# An antibody Fv against Coxiella ribosome hibernation promoting factor

The target, Coxiella ribosome hibernation promoting factor: MHIQMTGQGVDISPALRELTEKKLHRIQPCRDEISNIHIIFHINKLKKIVDANVKLPGSTINAQAESDDMYKTVDLLMHKLETQLSKYKAKKGDHR

The starting Fv: VH: QITLKESGPTLVKPTQTLTLTCTFSGFSLSTPVVALSWIRQPPGKALEWLASINWLDDKDYNPSLKSRLTVTKDTSKNQVVLTMTNMDPVDTATYYCARLKMMAPGYWGQGTLVTVSS VL: DIQMTQSPSSLSTSVGDRVTITCRASQDISITLAWYQQKPGKAPKLLIYDASSLHSGVASRFSGSGSGTDFTFTISSLQPEDVATYFCQQVLDPPYTFGQGTKLEIK

Backbone model:
């Protein structure tokens, strides 16, 4: 799994980068099938926003999250990604 | 100010290919996190998502229509183009382009009615 | 595909009344649900995203709640300009499906 992180108008602190990488490596559904993850951090007014683009065999998953706190936003994003990855896994294995 | 406008033919014959252009301003598709969708609405019926394209040139298509759809972008012209092949009278609808907000169509064009008939 | 079922299909009520519309997803969609208003001959207008977040420029009488499969849209005090069709959309998994809509009228 190759992870890219980009800040758009914000600096990614070492603490934020480390936390985000740890959470991404702990994603359970389809972890070994993910080839690339691109994470974008940005701020719009008071909203802390994180975008994810996840490459899988034959598929791409896009997810976004926002909240008033960047660390809370990362947690929300991980939950959205896990939900989407679980549905991807179910589609691949449901009839085989 | 974000604006989008759909343009293209308003009358198409069965079996022909429809090409619609979305021209937008107030944002760029080279800007991270930016994405657009095409959505249609047959008269008096529910909305149907057709396709999306984002700043990474990732494309996603409605599975029921994927063999007939192509979406492309020209970032330098602030344009996104939808092509839909083998048009049929059931494809008569108002076609919209929209910029997304948290994956939801948040900023819509006015729409263009495309009628498919002989 | 994730199916979105709205209830009711139509309703008629009075100015000042509280309006409640529900949307049920056939699968867990977390909070990835949007609500729209559409007036005749107009493009839809996004009101609420992520189940409860008010989109920019939307009046505070509009609100949303729910997660998972059951979602609620509320107008706290109906105004004459709120006559429209309202519908939900899931944006978790393609195809990003819309509900059939709820036609709101003033009696």
């Amino acid at each position: 799994m190759h992870i890219q992180m980009t800040g758009q108008g914000v600096d990614i602190s070492p603490a934020l980068r480390e936390l985000t990488e740890k959470k991404l490596h702990r994603i359970q559904p389809c972890r070994d099938e993910i080839s690339n993850i691109h994470i974008i951090f940005h701020i719009n007014k008071l909203k802390k926003i994180v975008d994810a683009n996840v490459k899988l065999p034959g598929s791409t998953i896009n997810a976004q999250a926002e909240s008033d706190d960047m660390y809370k936003t990362v947690d929300l994003l991980m939950h959205k990604l896990e939900t989407q990855l679980s549905k991807y896994k179910a589609k691949k294995g449901d009839h085989r | 100010q974000i604006t989008l406008k759909e343009s293209g033919p308003t009358l198409v014959k069965p079996t022909q290919t429809l090409t619609l252009t979305c021209t937008f301003s107030g944002f760029s598709l080279s800007t991270p996190v930016v994405a657009l969708s095409w959505i249609r609405q047959p008269p008096g019926k529910a909305l149907e998502w057709l396709a999306s394209i984002n700043w990474l040139d990732d494309k996603d298509y409605n599975p029921s229509l994927k063999s007939r759809l192509t979406v492309t972008k020209d970032t330098s012209k602030n344009q996104v183009v939808l092509t839909m092949t083998n048009m049929d009278p059931v494809d008569t609808a108002t076609y919209y382009c929209a910029r997304l907000k948290m994956m939801a169509p948040g900023y819509w064009g006015q729409g263009t009615l495309v009628t498919v008939s002989s | 595909d994730i199916q979105m079922t709205q209830s009711p299909s139509s309703l008629s009520t009075s100015v000042g009344d509280r309006v409640t519309i529900t949307c049920r997803a056939s699968q867990d969609i977390s909070i990835t649900l949007a609500w729209y208003q559409q007036k005749p001959g107009k493009a839809p207008k996004l009101l609420i995203y992520d189940a409860s977040s008010l989109h920019s420029g939307v009046a505070s009488r509009f609100s949303g709640s729910g997660s998972g499969t059951d979602f609620t849209f509320t107008i706290s005090s109906l105004q004459p300009e709120d006559v429209a069709t309202y519908f939900c959309q899931q944006v978790l998994d393609p195809p990003y499906t819309f509900g059939q809509g709820t036609k709101l009228e003033i009696k």

Numbering is sequential along each chain. Binder residues are marked VH or VL, and unmarked residues belong to the target.

The site spans strands and a helix. VH lies mainly against the strands, around Ile40, Asn53 and Asn62 to Glu66, while VL meets a lysine-rich helical face running from Lys80 to Lys91. All structures and binding effects here come from calculation, not experiment.

## Step 1

Q: What does VH Leu56→Ser do in CDR-H2?

A: Predicted binding is about the same, so the starting design remains the parent sequence. Leucine rests against Asn53, whereas serine has no lasting contact. Elsewhere, VL Ile2 meets Lys87. The leucine seems to contribute little in this setting.

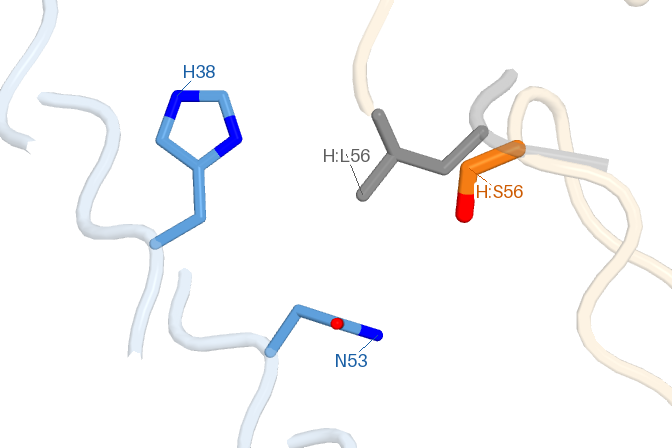
VH Leu56→Ser, with the old side chain gray, the new one orange, and target His38 and Asn53 blue. Here and below, any dashes link polar atoms that lie close in one sampled model; a bond that most other predictions lack is treated as absent in the text.

## Step 2

Q: How does VH Lys101→Tyr fare in CDR-H3?

A: The variant is predicted to bind better and becomes the parent sequence. A salt bridge to Glu66 becomes a hydrogen bond, and VL Tyr49 gains a hydrogen bond to Lys47. Tyrosine may suit this spot because it engages Glu66 without placing a positive charge near Lys47.

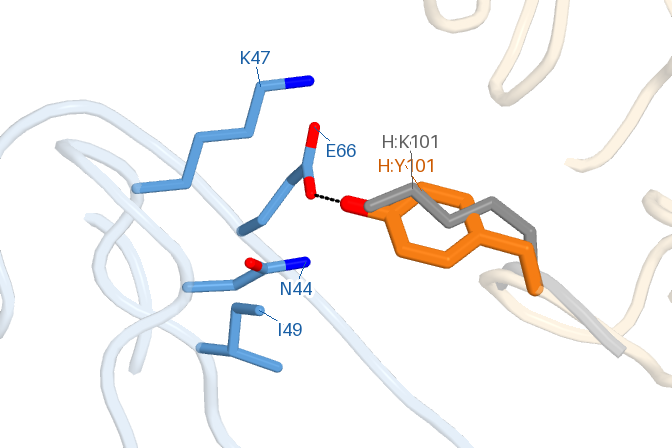
VH Lys101→Tyr with target Asn44, Lys47, Ile49 and Glu66.

## Step 3

Q: What follows from VL Asp28→Gly in CDR-L1?

A: This mutation is expected to hurt badly and is dropped. Both residues hydrogen-bond to Lys87 through the backbone, although the bond between VL Tyr49 and Lys47 disappears. The local contacts do not explain so large a penalty; glycine may make the loop too flexible.

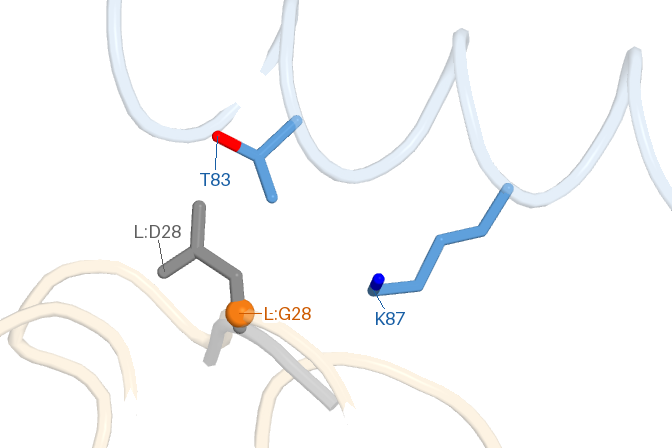
VL Asp28→Gly beside target Thr83 and Lys87.

## Step 4

Q: What is the effect of VL Ser30→Lys in the same loop?

A: The result is a far poorer predicted binder, and the parent sequence stays. Serine only grazes His79 and Thr83, and with lysine the complex cannot be modelled reliably. A long, positive side chain might crowd the helix or be repelled by its lysines.

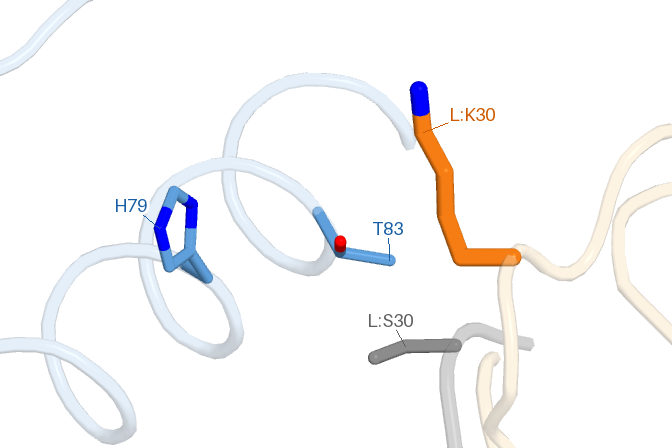
VL Ser30→Lys with target His79 and Thr83.

## Step 5

Q: How does VL Asp28→Asn compare with the parent sequence?

A: It is about level by the score and is not kept. The backbone hydrogen bond to Lys87 persists. Since asparagine also removes the negative charge, glycine's penalty more likely reflects loop shape or flexibility than electrostatics.

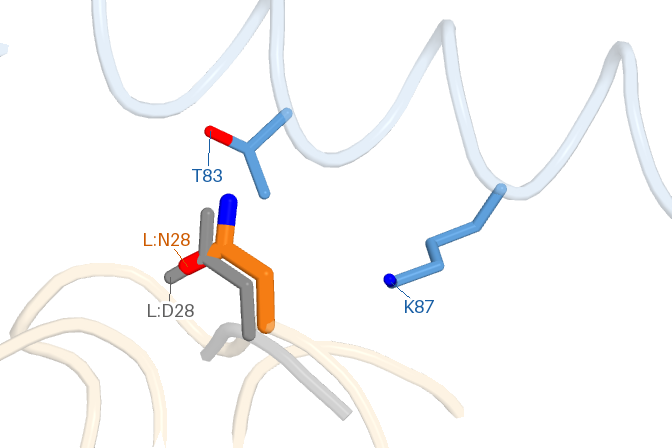
VL Asp28→Asn beside target Thr83 and Lys87.

## Step 6

Q: What does VH Pro32→Leu change in CDR-H1?

A: Predicted binding hardly moves, so proline stays. Proline lies against Gln8, and leucine reaches Ile40 as well. The added nonpolar contact may be too peripheral to matter, or may be offset by losing proline's rigidity.

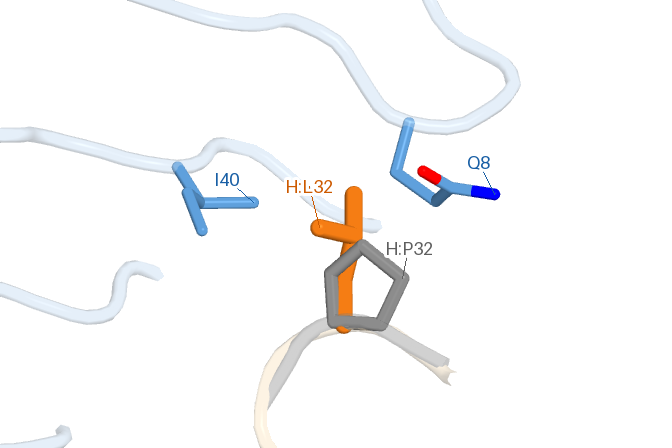
VH Pro32→Leu with target Gln8 and Ile40.

## Step 7

Q: What happens with VL Thr32→Met in CDR-L1?

A: The mutation is expected to help and joins the parent sequence. Threonine contacts Lys80, while methionine spans Lys80 and Gln84, a helical turn apart. Its long, flexible side chain probably covers the nonpolar stems of these residues more fully.

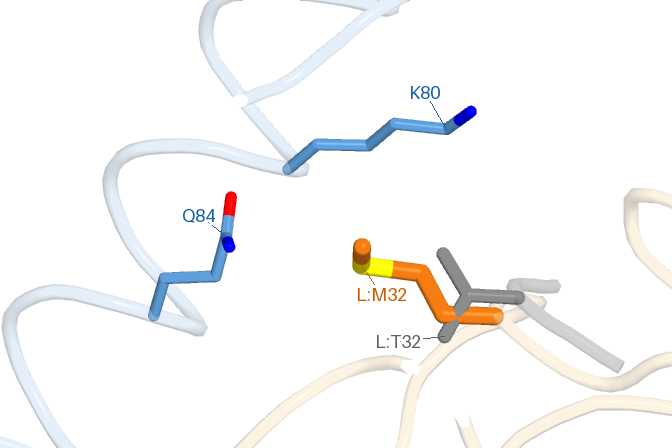
VL Thr32→Met beside target Lys80 and Gln84.

## Step 8

Q: How do VH Val33→Gly, VH Trp55→Tyr and VH Pro105→Leu fare together?

A: The combination is roughly neutral by the score, and none of it is carried forward. In CDR-H1, glycine gives up most of valine's packing against Ile40, Asp51 and Gln64. In CDR-H2, tyrosine keeps tryptophan's Ile40 contact and adds packing and a hydrogen bond with His38. VH position 105, in CDR-H3, stays out of steady contact either way.

VH Pro32 also gains contact with Ile40 and a backbone hydrogen bond to Gln8. Gains may balance losses, or each mutation may matter little.

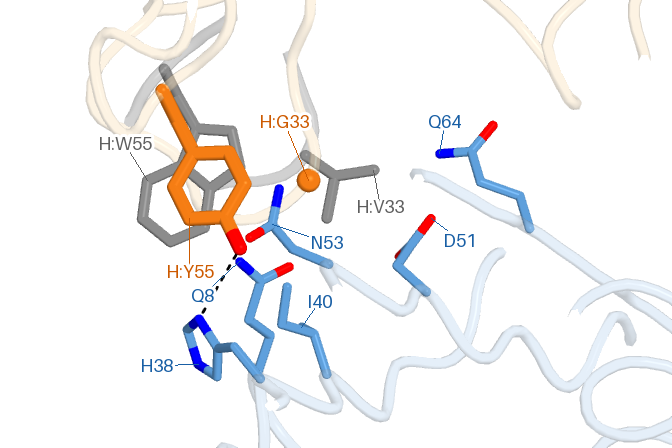
VH Val33→Gly and VH Trp55→Tyr with target Gln8, His38, Ile40, Asp51, Asn53 and Gln64.

## Step 9

Q: What comes of combining VH Trp55→Gln, VH Leu56→Asn and VH Met102→Gly?

A: The variant is predicted to bind far worse and is set aside. In the parent sequence, the tryptophan meets Ile40, the leucine meets Asn53, and the CDR-H3 methionine lies across Ile49, Gln64, Ala65 and Glu66, with a backbone hydrogen bond to Gln64. No dependable arrangement emerges for the mutant. Losing methionine's broad packing is a plausible cause, but this step cannot separate the three mutations.

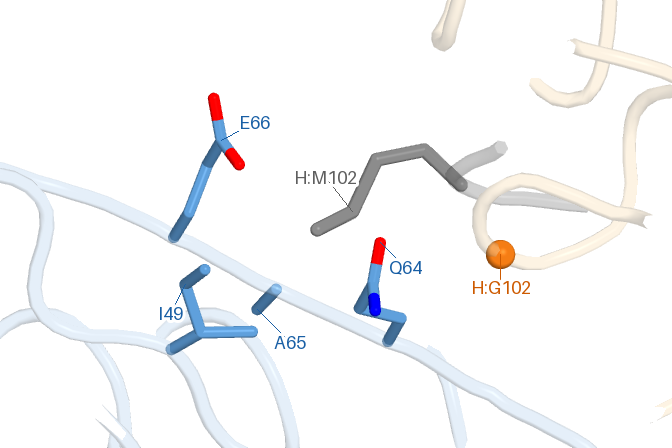
VH Met102→Gly with target Ile49, Gln64, Ala65 and Glu66.

## Step 10

Q: What does VH Val33→Gly do alone?

A: It is expected to make little difference, and the parent sequence is unchanged. Glycine loses valine's contact with Ile40 and only brushes Asp51 and Gln64. Other residues may compensate: VH Pro32 reaches Ile40, VH Asn54 hydrogen-bonds to Asn62, and VH Tyr101 settles against Glu66.

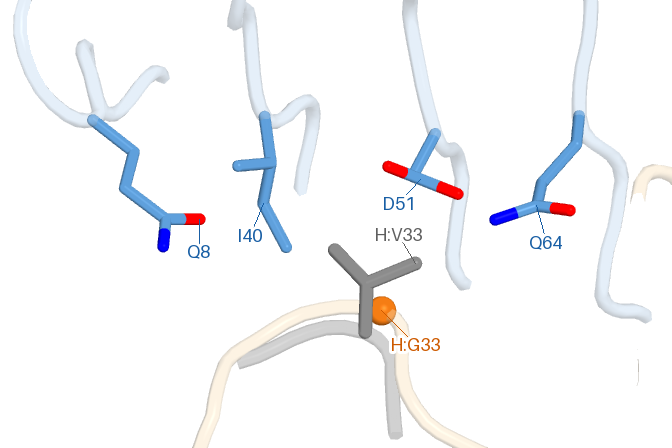
VH Val33→Gly with target Gln8, Ile40, Asp51 and Gln64.

## Step 11

Q: What does VH Trp55→Tyr do alone?

A: It gives a comparable predicted binder and is not adopted. Tryptophan leans on Ile40, while tyrosine only skims Ile40 and Asp51, without the His38 hydrogen bond of step 8. The larger ring's packing appears to be worth little.

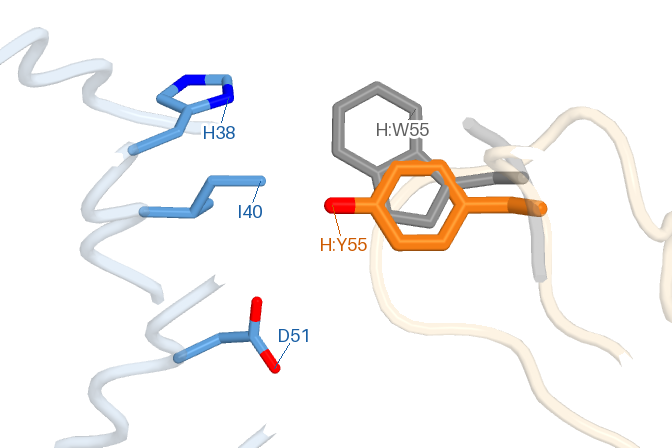
VH Trp55→Tyr with target His38, Ile40 and Asp51.

## Step 12

Q: How does VL Leu92→His fare in CDR-L3?

A: It is far inferior by the score, so leucine stays. Both side chains sit against Thr83, Gln84 and Lys87, and histidine even adds hydrogen bonding with Gln84, so the contacts do not account for the result. One possibility is that burying a polar ring costs more in lost hydration than those bonds repay.

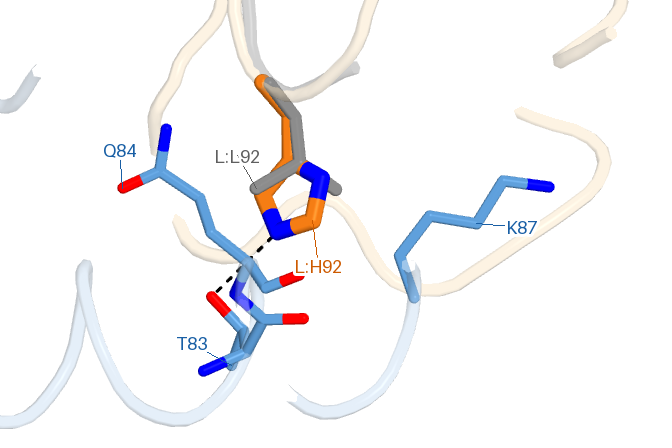
VL Leu92→His beside target Thr83, Gln84 and Lys87.

## Step 13

Q: What is the effect of VH Ala35→Ile in CDR-H1?

A: The variant is a better predicted binder and becomes the parent sequence. Alanine has no persistent contact, but isoleucine reaches Asn62. VH Met103 also gains packing with Gln64 and VL Ser30 a hydrogen bond to His79, while VH Pro32 leaves Gln8. The larger, branched side chain probably fills spare room against the strand.

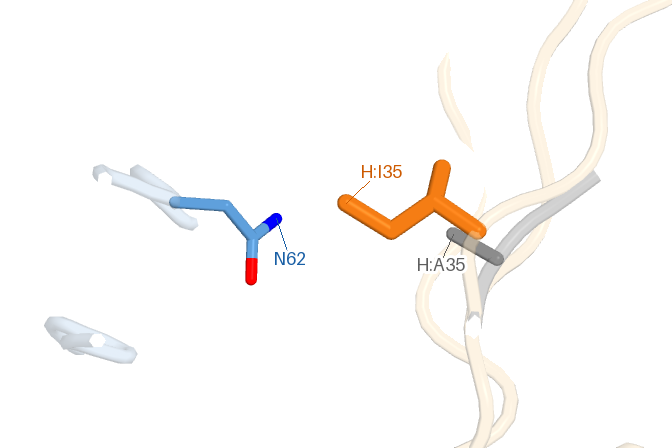
VH Ala35→Ile beside target Asn62.

## Step 14

Q: What happens when VH Val33→Gly, VH Asn54→Leu and VH Trp55→Ile come together?

A: The combination is superior by the score, and all three enter the parent sequence. Glycine trades valine's packing against Ile40 and Asp51 for a backbone hydrogen bond to Gln64. In CDR-H2, leucine covers Thr60 and Asn62, where asparagine only grazes Asn53 and Asn62. Tryptophan, by now in faint contact with Ile40 and Asn62, gives way to an isoleucine that rests on Asn53 and makes backbone hydrogen bonds to Asn53 and Asn62.

Elsewhere, VH Pro32 regains Gln8, VH Leu56 reaches His38 and VH Met103 meets Ala63. Smaller residues at VH 33 and 55 may let the backbone approach the strands. The glycine alone is neutral in step 10, on an earlier parent sequence, and no single mutation can take the credit.

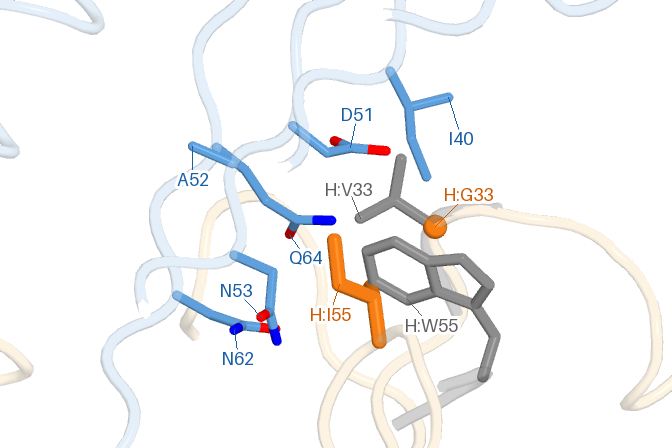
VH Trp55→Ile and VH Val33→Gly, with the old binder overlaid on the new pose, beside target Ile40, Asp51, Ala52, Asn53, Asn62 and Gln64.

## Step 15

Q: What does VH Leu56→Thr do in this setting?

A: The variant is predicted to bind worse, so leucine is retained. Leucine lies against His38 and Asn53, whereas threonine merely brushes Lys55. VH Pro32 also loses Gln8, VH Leu54 loses Thr60, and VH Ile55 loses its backbone bond to Asn53. Serine is tolerated in step 1, which suggests that leucine matters more once the loop is rearranged, though threonine's branched shape could also contribute.

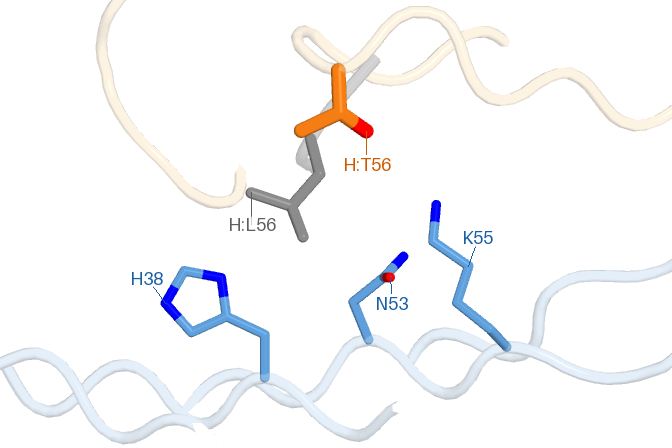
VH Leu56→Thr with target His38, Asn53 and Lys55.

## The resulting design

The best design is that of step 14: VH: QITLKESGPTLVKPTQTLTLTCTFSGFSLSTPGVILSWIRQPPGKALEWLASILILDDKDYNPSLKSRLTVTKDTSKNQVVLTMTNMDPVDTATYYCARLYMMAPGYWGQGTLVTVSS VL: DIQMTQSPSSLSTSVGDRVTITCRASQDISIMLAWYQQKPGKAPKLLIYDASSLHSGVASRFSGSGSGTDFTFTISSLQPEDVATYFCQQVLDPPYTFGQGTKLEIK

It carries VH Val33→Gly, Ala35→Ile, Asn54→Leu, Trp55→Ile and Lys101→Tyr, plus VL Thr32→Met. It is predicted to bind far better than the start, and its interface is modelled with confidence.

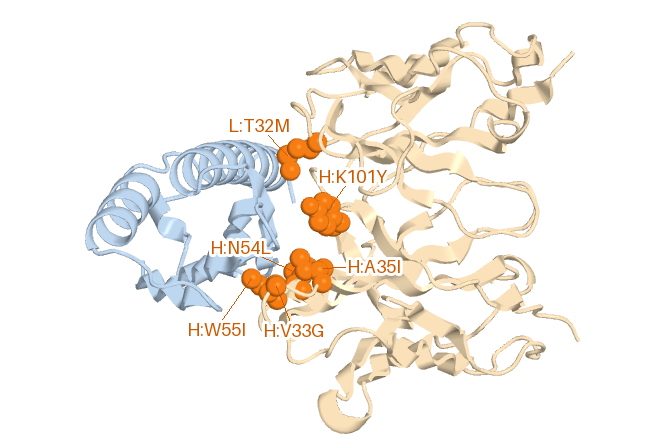
The whole final complex, with the target pale blue, the binder pale orange, and side chains that differ from the start as orange spheres.

## What this target wants from a binder

On the strands, the predictions favor nonpolar side chains combined with backbone hydrogen bonds. VH Met102 and Met103 cover Asn62 to Glu66, VH Ile35 reaches Asn62, and VH Gly33, Leu54 and Ile55 are favored as a set, with VH Leu56 beside them. Tyrosine is preferred to lysine at VH 101, sharing Glu66 with VL Tyr49.

On the helix, they favor methionine at VL 32 and leucine at VL 92. Acidic residues complement the target's lysines across the site, VL Asp50 with Lys80, VL Asp93 with Lys91 and VH Asp58 with Lys55, although no step tests these pairs.

The predictions argue against glycine at VL 28, lysine at VL 30, histidine at VL 92, threonine at VH 56 in the rearranged loop, and stripping the nonpolar side chains from VH 55, 56 and 102 together. Extra contacts alone do not ensure better predicted binding, and a residue's value can depend on its neighbors.